Designing a minibinder against a tsetse fly chromo domain protein

The binder covers a mostly helical surface, bordered by strand and loop residues, on a chromo domain-containing protein from Glossina morsitans morsitans. Every structure here is computed, and every binding outcome is judged from those models rather than measured.

Target sequence: MDNKGGDEKDNKKSMGFDRGLEPSKILGAADFSGELMFIIKWKGCDEVDLVPAKEANIKCPQLVIQFYEKRLICHAPDDDKNTDGNENSAN

Starting binder, 92 residues: SPKRKRLRRVVKEARKEIEELFKEIEELLEKMKDKPALREEIKEQAESNKENIERFFRLVKKNPEADPKLVKLILNSFIGALEMLIEVLKNN

Structure prediction before any mutation:
């Protein structure tokens, strides 16, 4: 009797922060048509979700800024990533 | 360098837009008198985002070879967060 309704309700199930779970880690980022999305893993759940970065900026700001600090520094090496890692201390 | 020039332009334009968004948020917060708990929550979220935006600008300054497209994408996500806060304030 309710065969058709199941598919539509599955499309509106809780995902992302609507799960009500605490994020444990940002696994990666992707550009979806000019919008930054994070892949987020949740505490107590084996699933991951794509979440708009603008929402994550509000909901888990410390995870977001720490993610950028790790990835932007690693992605923007000076001339040579094998310079013993002392370039920041050259000051 | 053309890459560093583009990066500076991306940062400059984002700073202007972000400053305007924070001014709007402050004005809306000042008008919100009926819901002090919500007002304080939004104020804290705005302040946290302001701190992260400043940390991000410092990160970009230390990494002048950062990809301007990536930096723009990230700055747009901060702008989007501020726009979400403004939407909440306008609807409450």

The binder's second and third helices face a nonpolar stretch that includes the target's Ile58, Pro61, Ile65, Tyr68 and Leu72, with polar Asn57 and Glu69 among them. All mutations are in the binder. Each variant is made from, and compared with, the baseline, meaning the best design so far.

1. Q: If Ser48→Ala were the only difference from the baseline, would predicted binding remain the same? A: No, it would increase. Ser48, in helix 2, only grazes the target's Pro61, whereas alanine packs against it. A small, helix-friendly methyl group probably suits that nonpolar ring better than a hydroxyl does. This variant becomes the baseline.

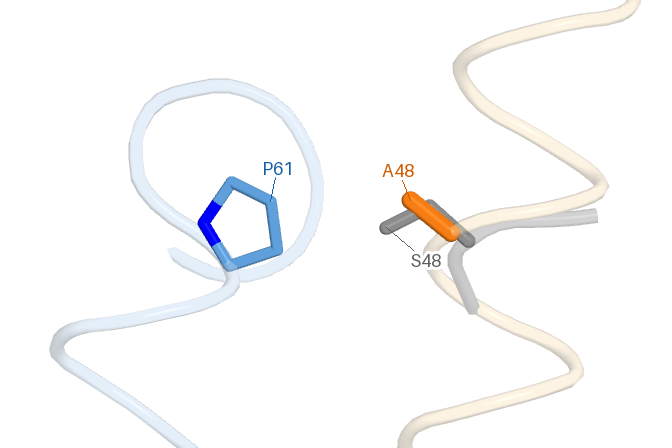
Ser48→Ala beside the target's Pro61, with the old side chain gray, the new one orange and target residues blue. These views use one predicted model apiece and draw its polar contacts as dashes; a bond that most other predictions lack is treated as absent in the text.

2. Q: Does Arg55→Trp + Asn63→Leu + Ile74→Leu leave predicted binding intact? A: No, it severely impairs it, and no reliable complex emerges. In the baseline, Arg55 in helix 2 lies against the target's Ile65 and forms a salt bridge with its Glu69, which tryptophan cannot do. Loop residue Asn63 brushes the target's Leu72, and Ile74 in helix 3 rests on its Tyr68. Any of these changes could be responsible.

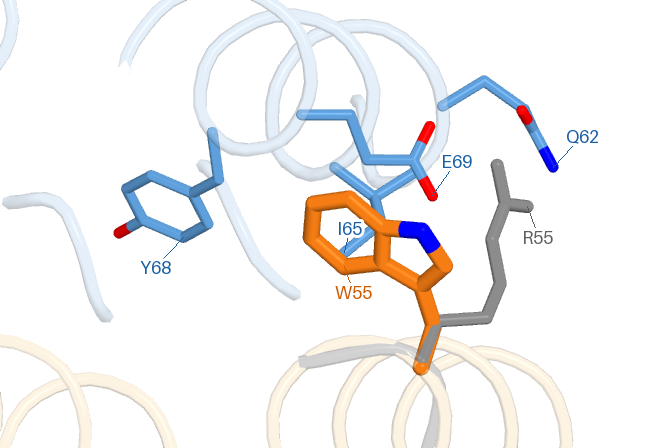
Arg55→Trp laid onto the earlier pose, with the target's Gln62, Ile65, Tyr68 and Glu69.

3. Q: Is Arg55→Glu + Leu73→Phe + Ile74→Val likely to strengthen predicted binding? A: No, it probably weakens it greatly, and the binder's placement becomes uncertain. Glutamate would put a negative charge near the target's Glu69. Phenylalanine enlarges binder Leu73, which in helix 3 meets the target's Asp31, Gly34, Glu35 and Leu36, while valine offers its Tyr68 less surface. These effects cannot be separated.

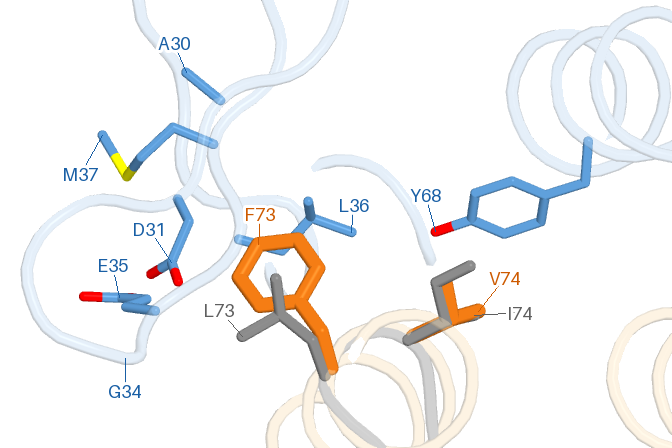
Leu73→Phe and Ile74→Val laid onto the earlier pose, near the target's Asp31, Gly34, Glu35, Leu36 and Tyr68.

4. Q: Does Leu70→Phe hurt or help predicted binding? A: Neither. Leu70, in helix 3, hardly reaches the target's Leu72. The larger ring does pack there, but without a clear gain, so the baseline stays.

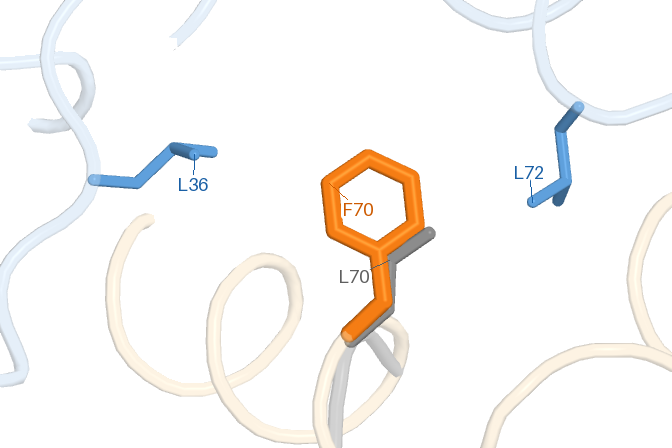
Leu70→Phe with the target's Leu36 and Leu72.

5. Q: If Leu73→Phe + Phe78→Tyr + Ala81→Ile were the only changes, would modelled binding remain the same? A: No, it would fall sharply, leaving no dependable pose. In helix 3 of the baseline, Leu73 meets the target's strand region, Phe78 its Asn57 and Tyr68, and Ala81 its Lys54 and Ile58. Every replacement is larger, so crowding is plausible, though its location is unresolved.

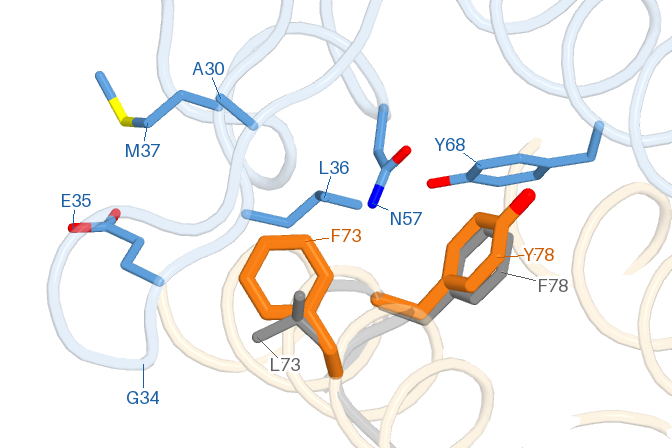
Leu73→Phe and Phe78→Tyr laid onto the earlier pose, near the target's Glu35, Leu36, Asn57 and Tyr68.

6. Q: Does Arg55→Ser leave predicted binding intact? A: No, it impairs it badly. Serine still touches the target's Ile65, but the salt bridge to its Glu69 is gone. This lone mutation suggests that arginine's reach and positive charge matter, which fits the tryptophan and glutamate variants too.

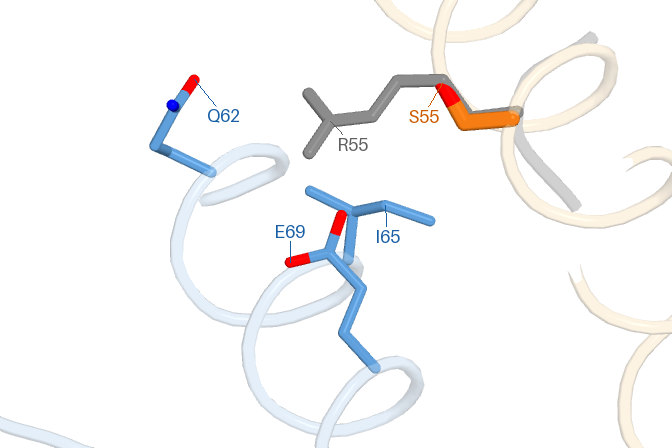
Arg55→Ser with the target's Gln62, Ile65 and Glu69.

7. Q: Is Asn52→Ser + Arg55→His + Ala81→Lys likely to strengthen modelled binding? A: No, it probably weakens it greatly, with no trustworthy arrangement found. Asn52, in helix 2, hydrogen-bonds to the backbone of the target's Pro61 and packs against that residue and Ile65; serine may be too short for this. Histidine is a doubtful partner for the target's Glu69, and lysine brings bulk and charge near its Lys54. No single cause is isolated.

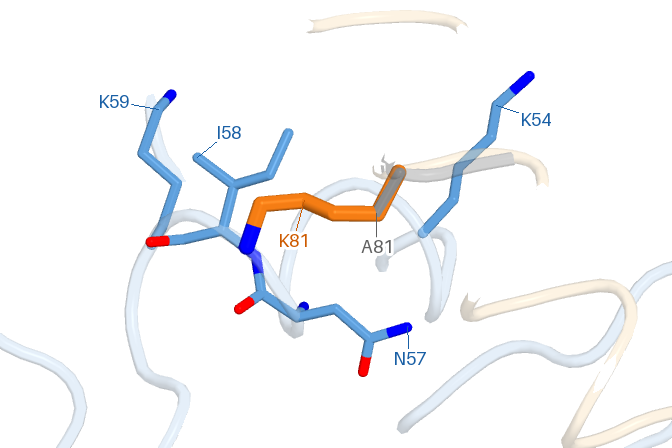
Ala81→Lys laid onto the earlier pose, with the target's Lys54, Asn57, Ile58 and Lys59.

8. Q: Does Asn49→His hurt or help predicted binding? A: It hurts greatly, and the model cannot place the binder with confidence. Asn49, in helix 2, sits against the target's Asn57 and hydrogen-bonds to its backbone. Histidine can also donate a hydrogen bond, but its ring may not match the compact amide's geometry.

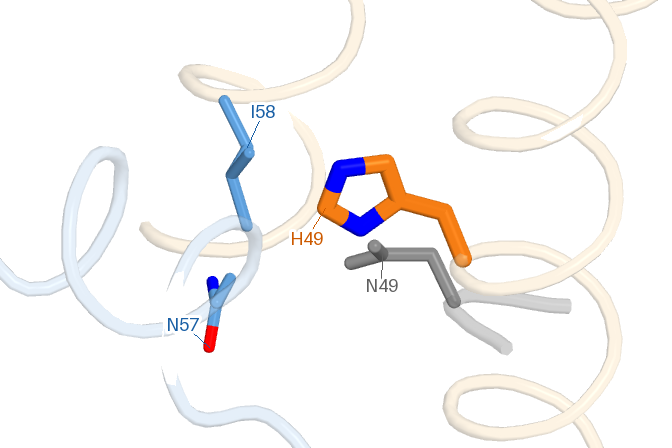
Asn49→His with the target's Asn57 and Ile58.

9. Q: If Asn49→Phe were the only difference, would predicted binding remain the same? A: No, it would drop steeply. The ring touches the target's Asn57 but cannot make the backbone hydrogen bond. Binder Gln45 also loses the target's Ile58, and binder Ala48 its Pro61, suggesting that bulk here pries this end of helix 2 away.

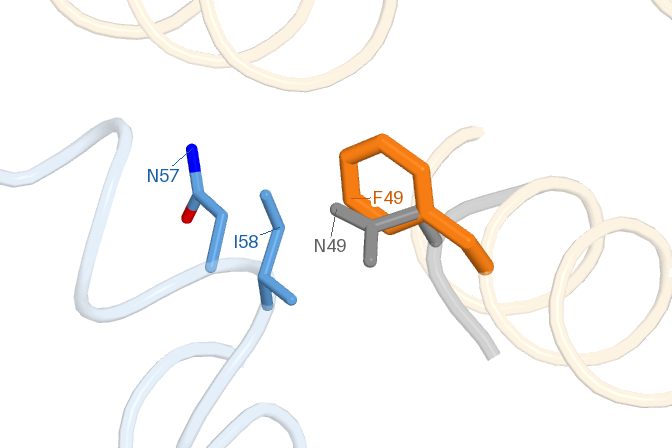
Asn49→Phe with the target's Asn57 and Ile58.

10. Q: Does Ile74→Ala leave computed binding intact? A: No, it impairs it. Alanine keeps contact with the target's Tyr68, but binder Ala48, Asn49 and Met84 stop packing against the target's Pro61, Asn57 and Ile58, respectively. Isoleucine may help seat the whole binder.

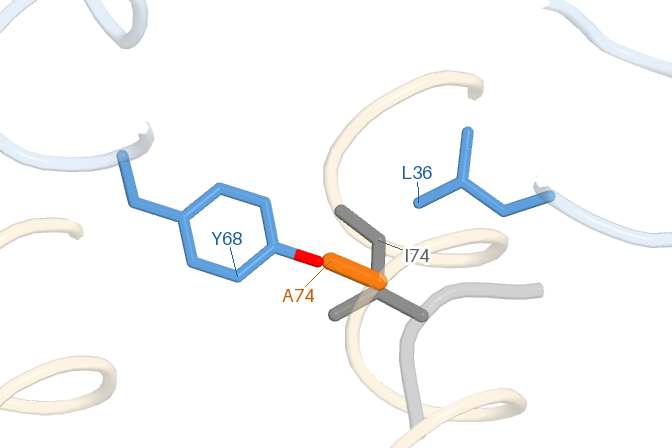
Ile74→Ala with the target's Leu36 and Tyr68.

11. Q: Is Phe56→Ile + Ser77→Leu + Phe78→Tyr likely to strengthen predicted binding? A: No, it probably weakens it greatly, and no convincing complex forms. Phe56, in helix 2, covers the target's Tyr68 and Leu72. Ser77, in helix 3, rests on the target's Ala53 and hydrogen-bonds to its Asn57. Leucine removes that hydroxyl, while tyrosine adds one next door. Disturbed bonding around the target's Asn57 is one possible cause.

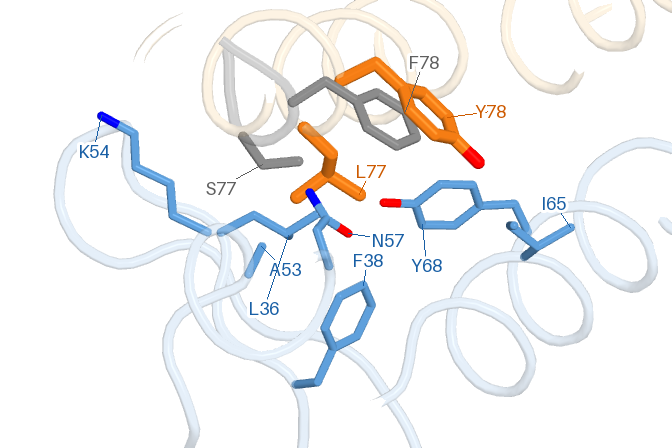
Ser77→Leu and Phe78→Tyr near the target's Ala53, Lys54, Asn57 and Tyr68.

12. Q: Does Leu85→Lys hurt or help modelled binding? A: It hurts greatly. Leu85, in helix 3, packs against the target's Ile58, which lysine only skims. Binder Gln45 and Ala48 lose their packing, and binder Asn49 its hydrogen bond. A charged side chain seems a poor cover for this nonpolar spot.

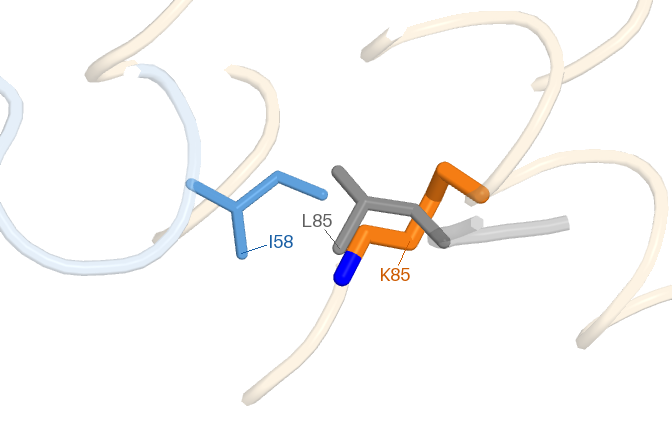
Leu85→Lys with the target's Ile58.

13. Q: If Arg55→Gln + Asn63→Met + Leu85→Glu were the only changes, would predicted binding remain the same? A: No, it would decrease sharply, with the pose left in doubt. Glutamine cannot form the salt bridge to the target's Glu69, and glutamate puts charge by its Ile58, both echoing earlier losses. Methionine's effect near the target's Leu72 is unknown.

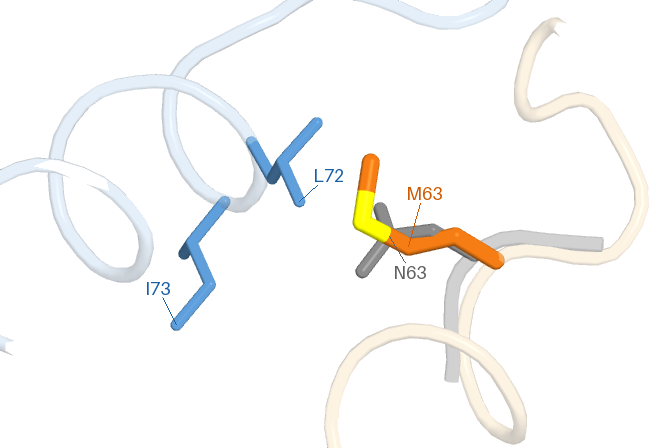
Asn63→Met laid onto the earlier pose, with the target's Leu72 and Ile73.

14. Q: Does Phe56→Ile + Leu70→Phe + Lys90→Arg leave predicted binding intact? A: Yes, and it improves it. Binder Ile56 keeps the target's Tyr68 and Leu72 and adds its Ile65, while binder Phe70 packs against its Arg71 and Leu72. Position 90, in helix 3, has no lasting target contact before or after. Binder Ile74 gains the target's Leu72, and binder Leu59 loses its Tyr68. Better nonpolar fit may explain the gain, but Leu70→Phe alone was neutral and neither other mutation is isolated. All three enter the baseline.

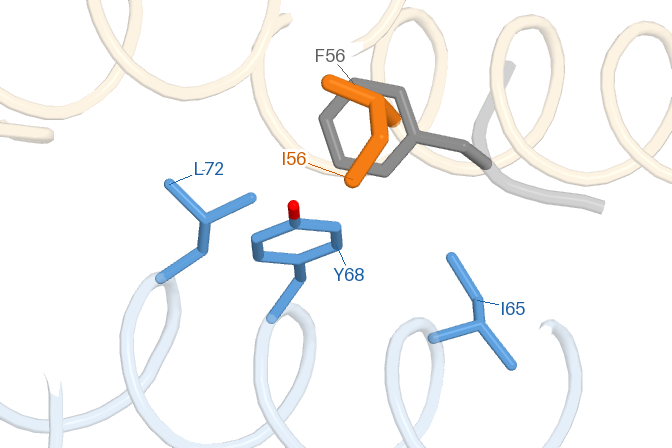
Phe56→Ile with the target's Ile65, Tyr68 and Leu72.

15. Q: Is Ile74→Leu likely to strengthen computed binding? A: No, it probably weakens it greatly. Leucine still meets the target's Tyr68 and Leu72, but the binder shifts and its Leu73 loses the target's Leu36. These isomers branch at different carbons, so shape appears to matter beyond hydrophobicity.

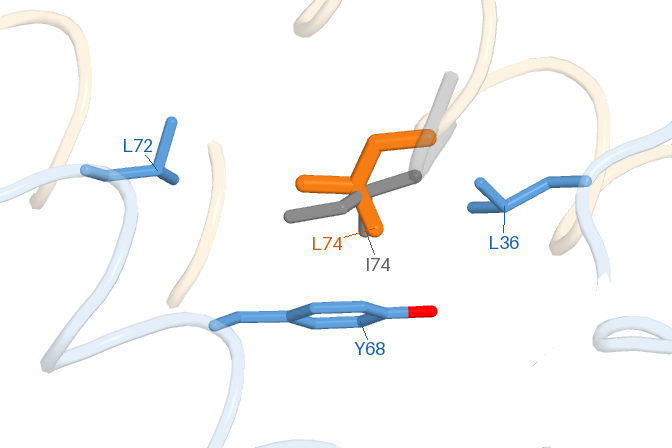
Ile74→Leu with the target's Leu36, Tyr68 and Leu72.

16. Q: Does Arg4→Tyr + Leu73→Ala + Ala81→Tyr hurt or help predicted binding? A: It hurts greatly, and no credible placement remains. Arg4, in helix 1, has no regular target contact. Alanine could leave a gap beside the target's Leu36, and tyrosine at 81 could crowd its Lys54 and Ile58, but the blame cannot be divided.

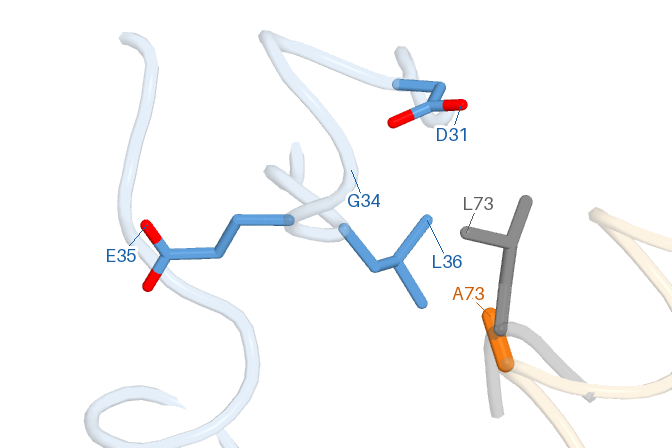
Leu73→Ala with the target's Asp31, Gly34, Glu35 and Leu36.

17. Q: If Pro64→Ser were the only difference, would predicted binding remain the same? A: Yes, it would stay about the same. Neither residue at this loop position touches the target consistently. Binder Leu59 gains contact with the target's Ile73 without clear benefit, so the baseline keeps proline.

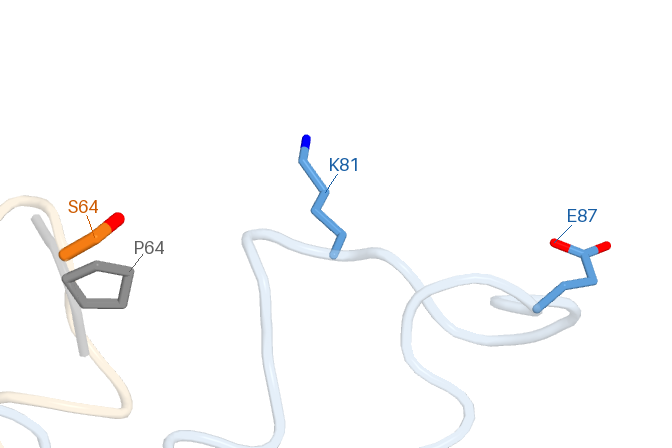
Pro64→Ser with the target's Lys81 and Glu87.

18. Q: Does Asn49→His + Ile56→Val + Phe70→Leu leave modelled binding intact? A: No, it severely impairs it, and the binder finds no settled position. Histidine replaces the amide bonded to the target's Asn57, a change that was very damaging alone and may suffice here. Valine and leucine also shrink the side chains covering the target's Leu72.

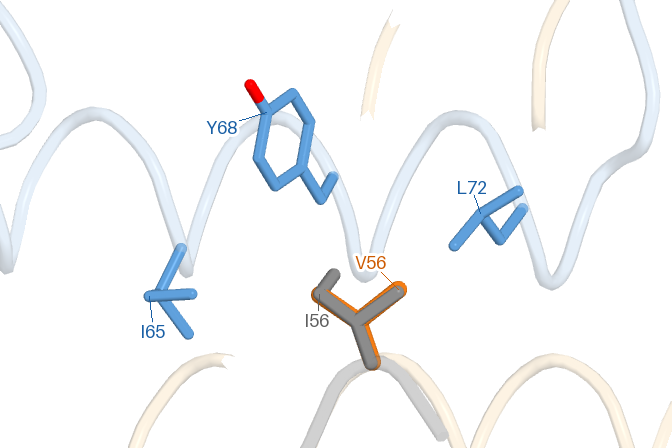
Ile56→Val with the target's Ile65, Tyr68 and Leu72.

The best design overall is variant 14, carrying Ser48→Ala + Phe56→Ile + Leu70→Phe + Lys90→Arg. Its predicted binding is far better than the starting design's, and its interface is modelled with confidence.

Final binder: SPKRKRLRRVVKEARKEIEELFKEIEELLEKMKDKPALREEIKEQAEANKENIERIFRLVKKNPEADPKFVKLILNSFIGALEMLIEVLRNN

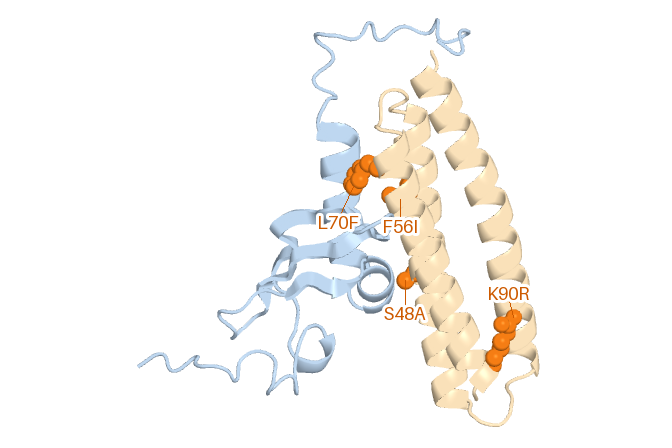
The final complex, with the target pale blue, the binder pale orange and side chains that differ from the start as orange spheres.

What does this target want? The predictions favor close nonpolar packing held in register by polar contacts. Single mutations support binder Ala48 at the target's Pro61, Ile74 at its Tyr68 and Leu72, and Leu85 at its Ile58. They also support the compact amide of binder Asn49 for the target's Asn57 backbone, and the long, positive Arg55 for its Glu69. Binder Ile56 and Phe70 are favored as part of a combination.

The final model also uses binder Asn52 and Ser77 for hydrogen bonds, Leu73, Phe78, Ala81 and Met84 for packing, and Lys69 for a salt bridge to the target's Asp31, though none is tested alone. On the binder, the predictions argue against rings at 49, losing the charge at 55, shrinking or reshaping Ile74, and placing charge at 85. More tentatively, they discourage added bulk at 73, 77, 78 and 81.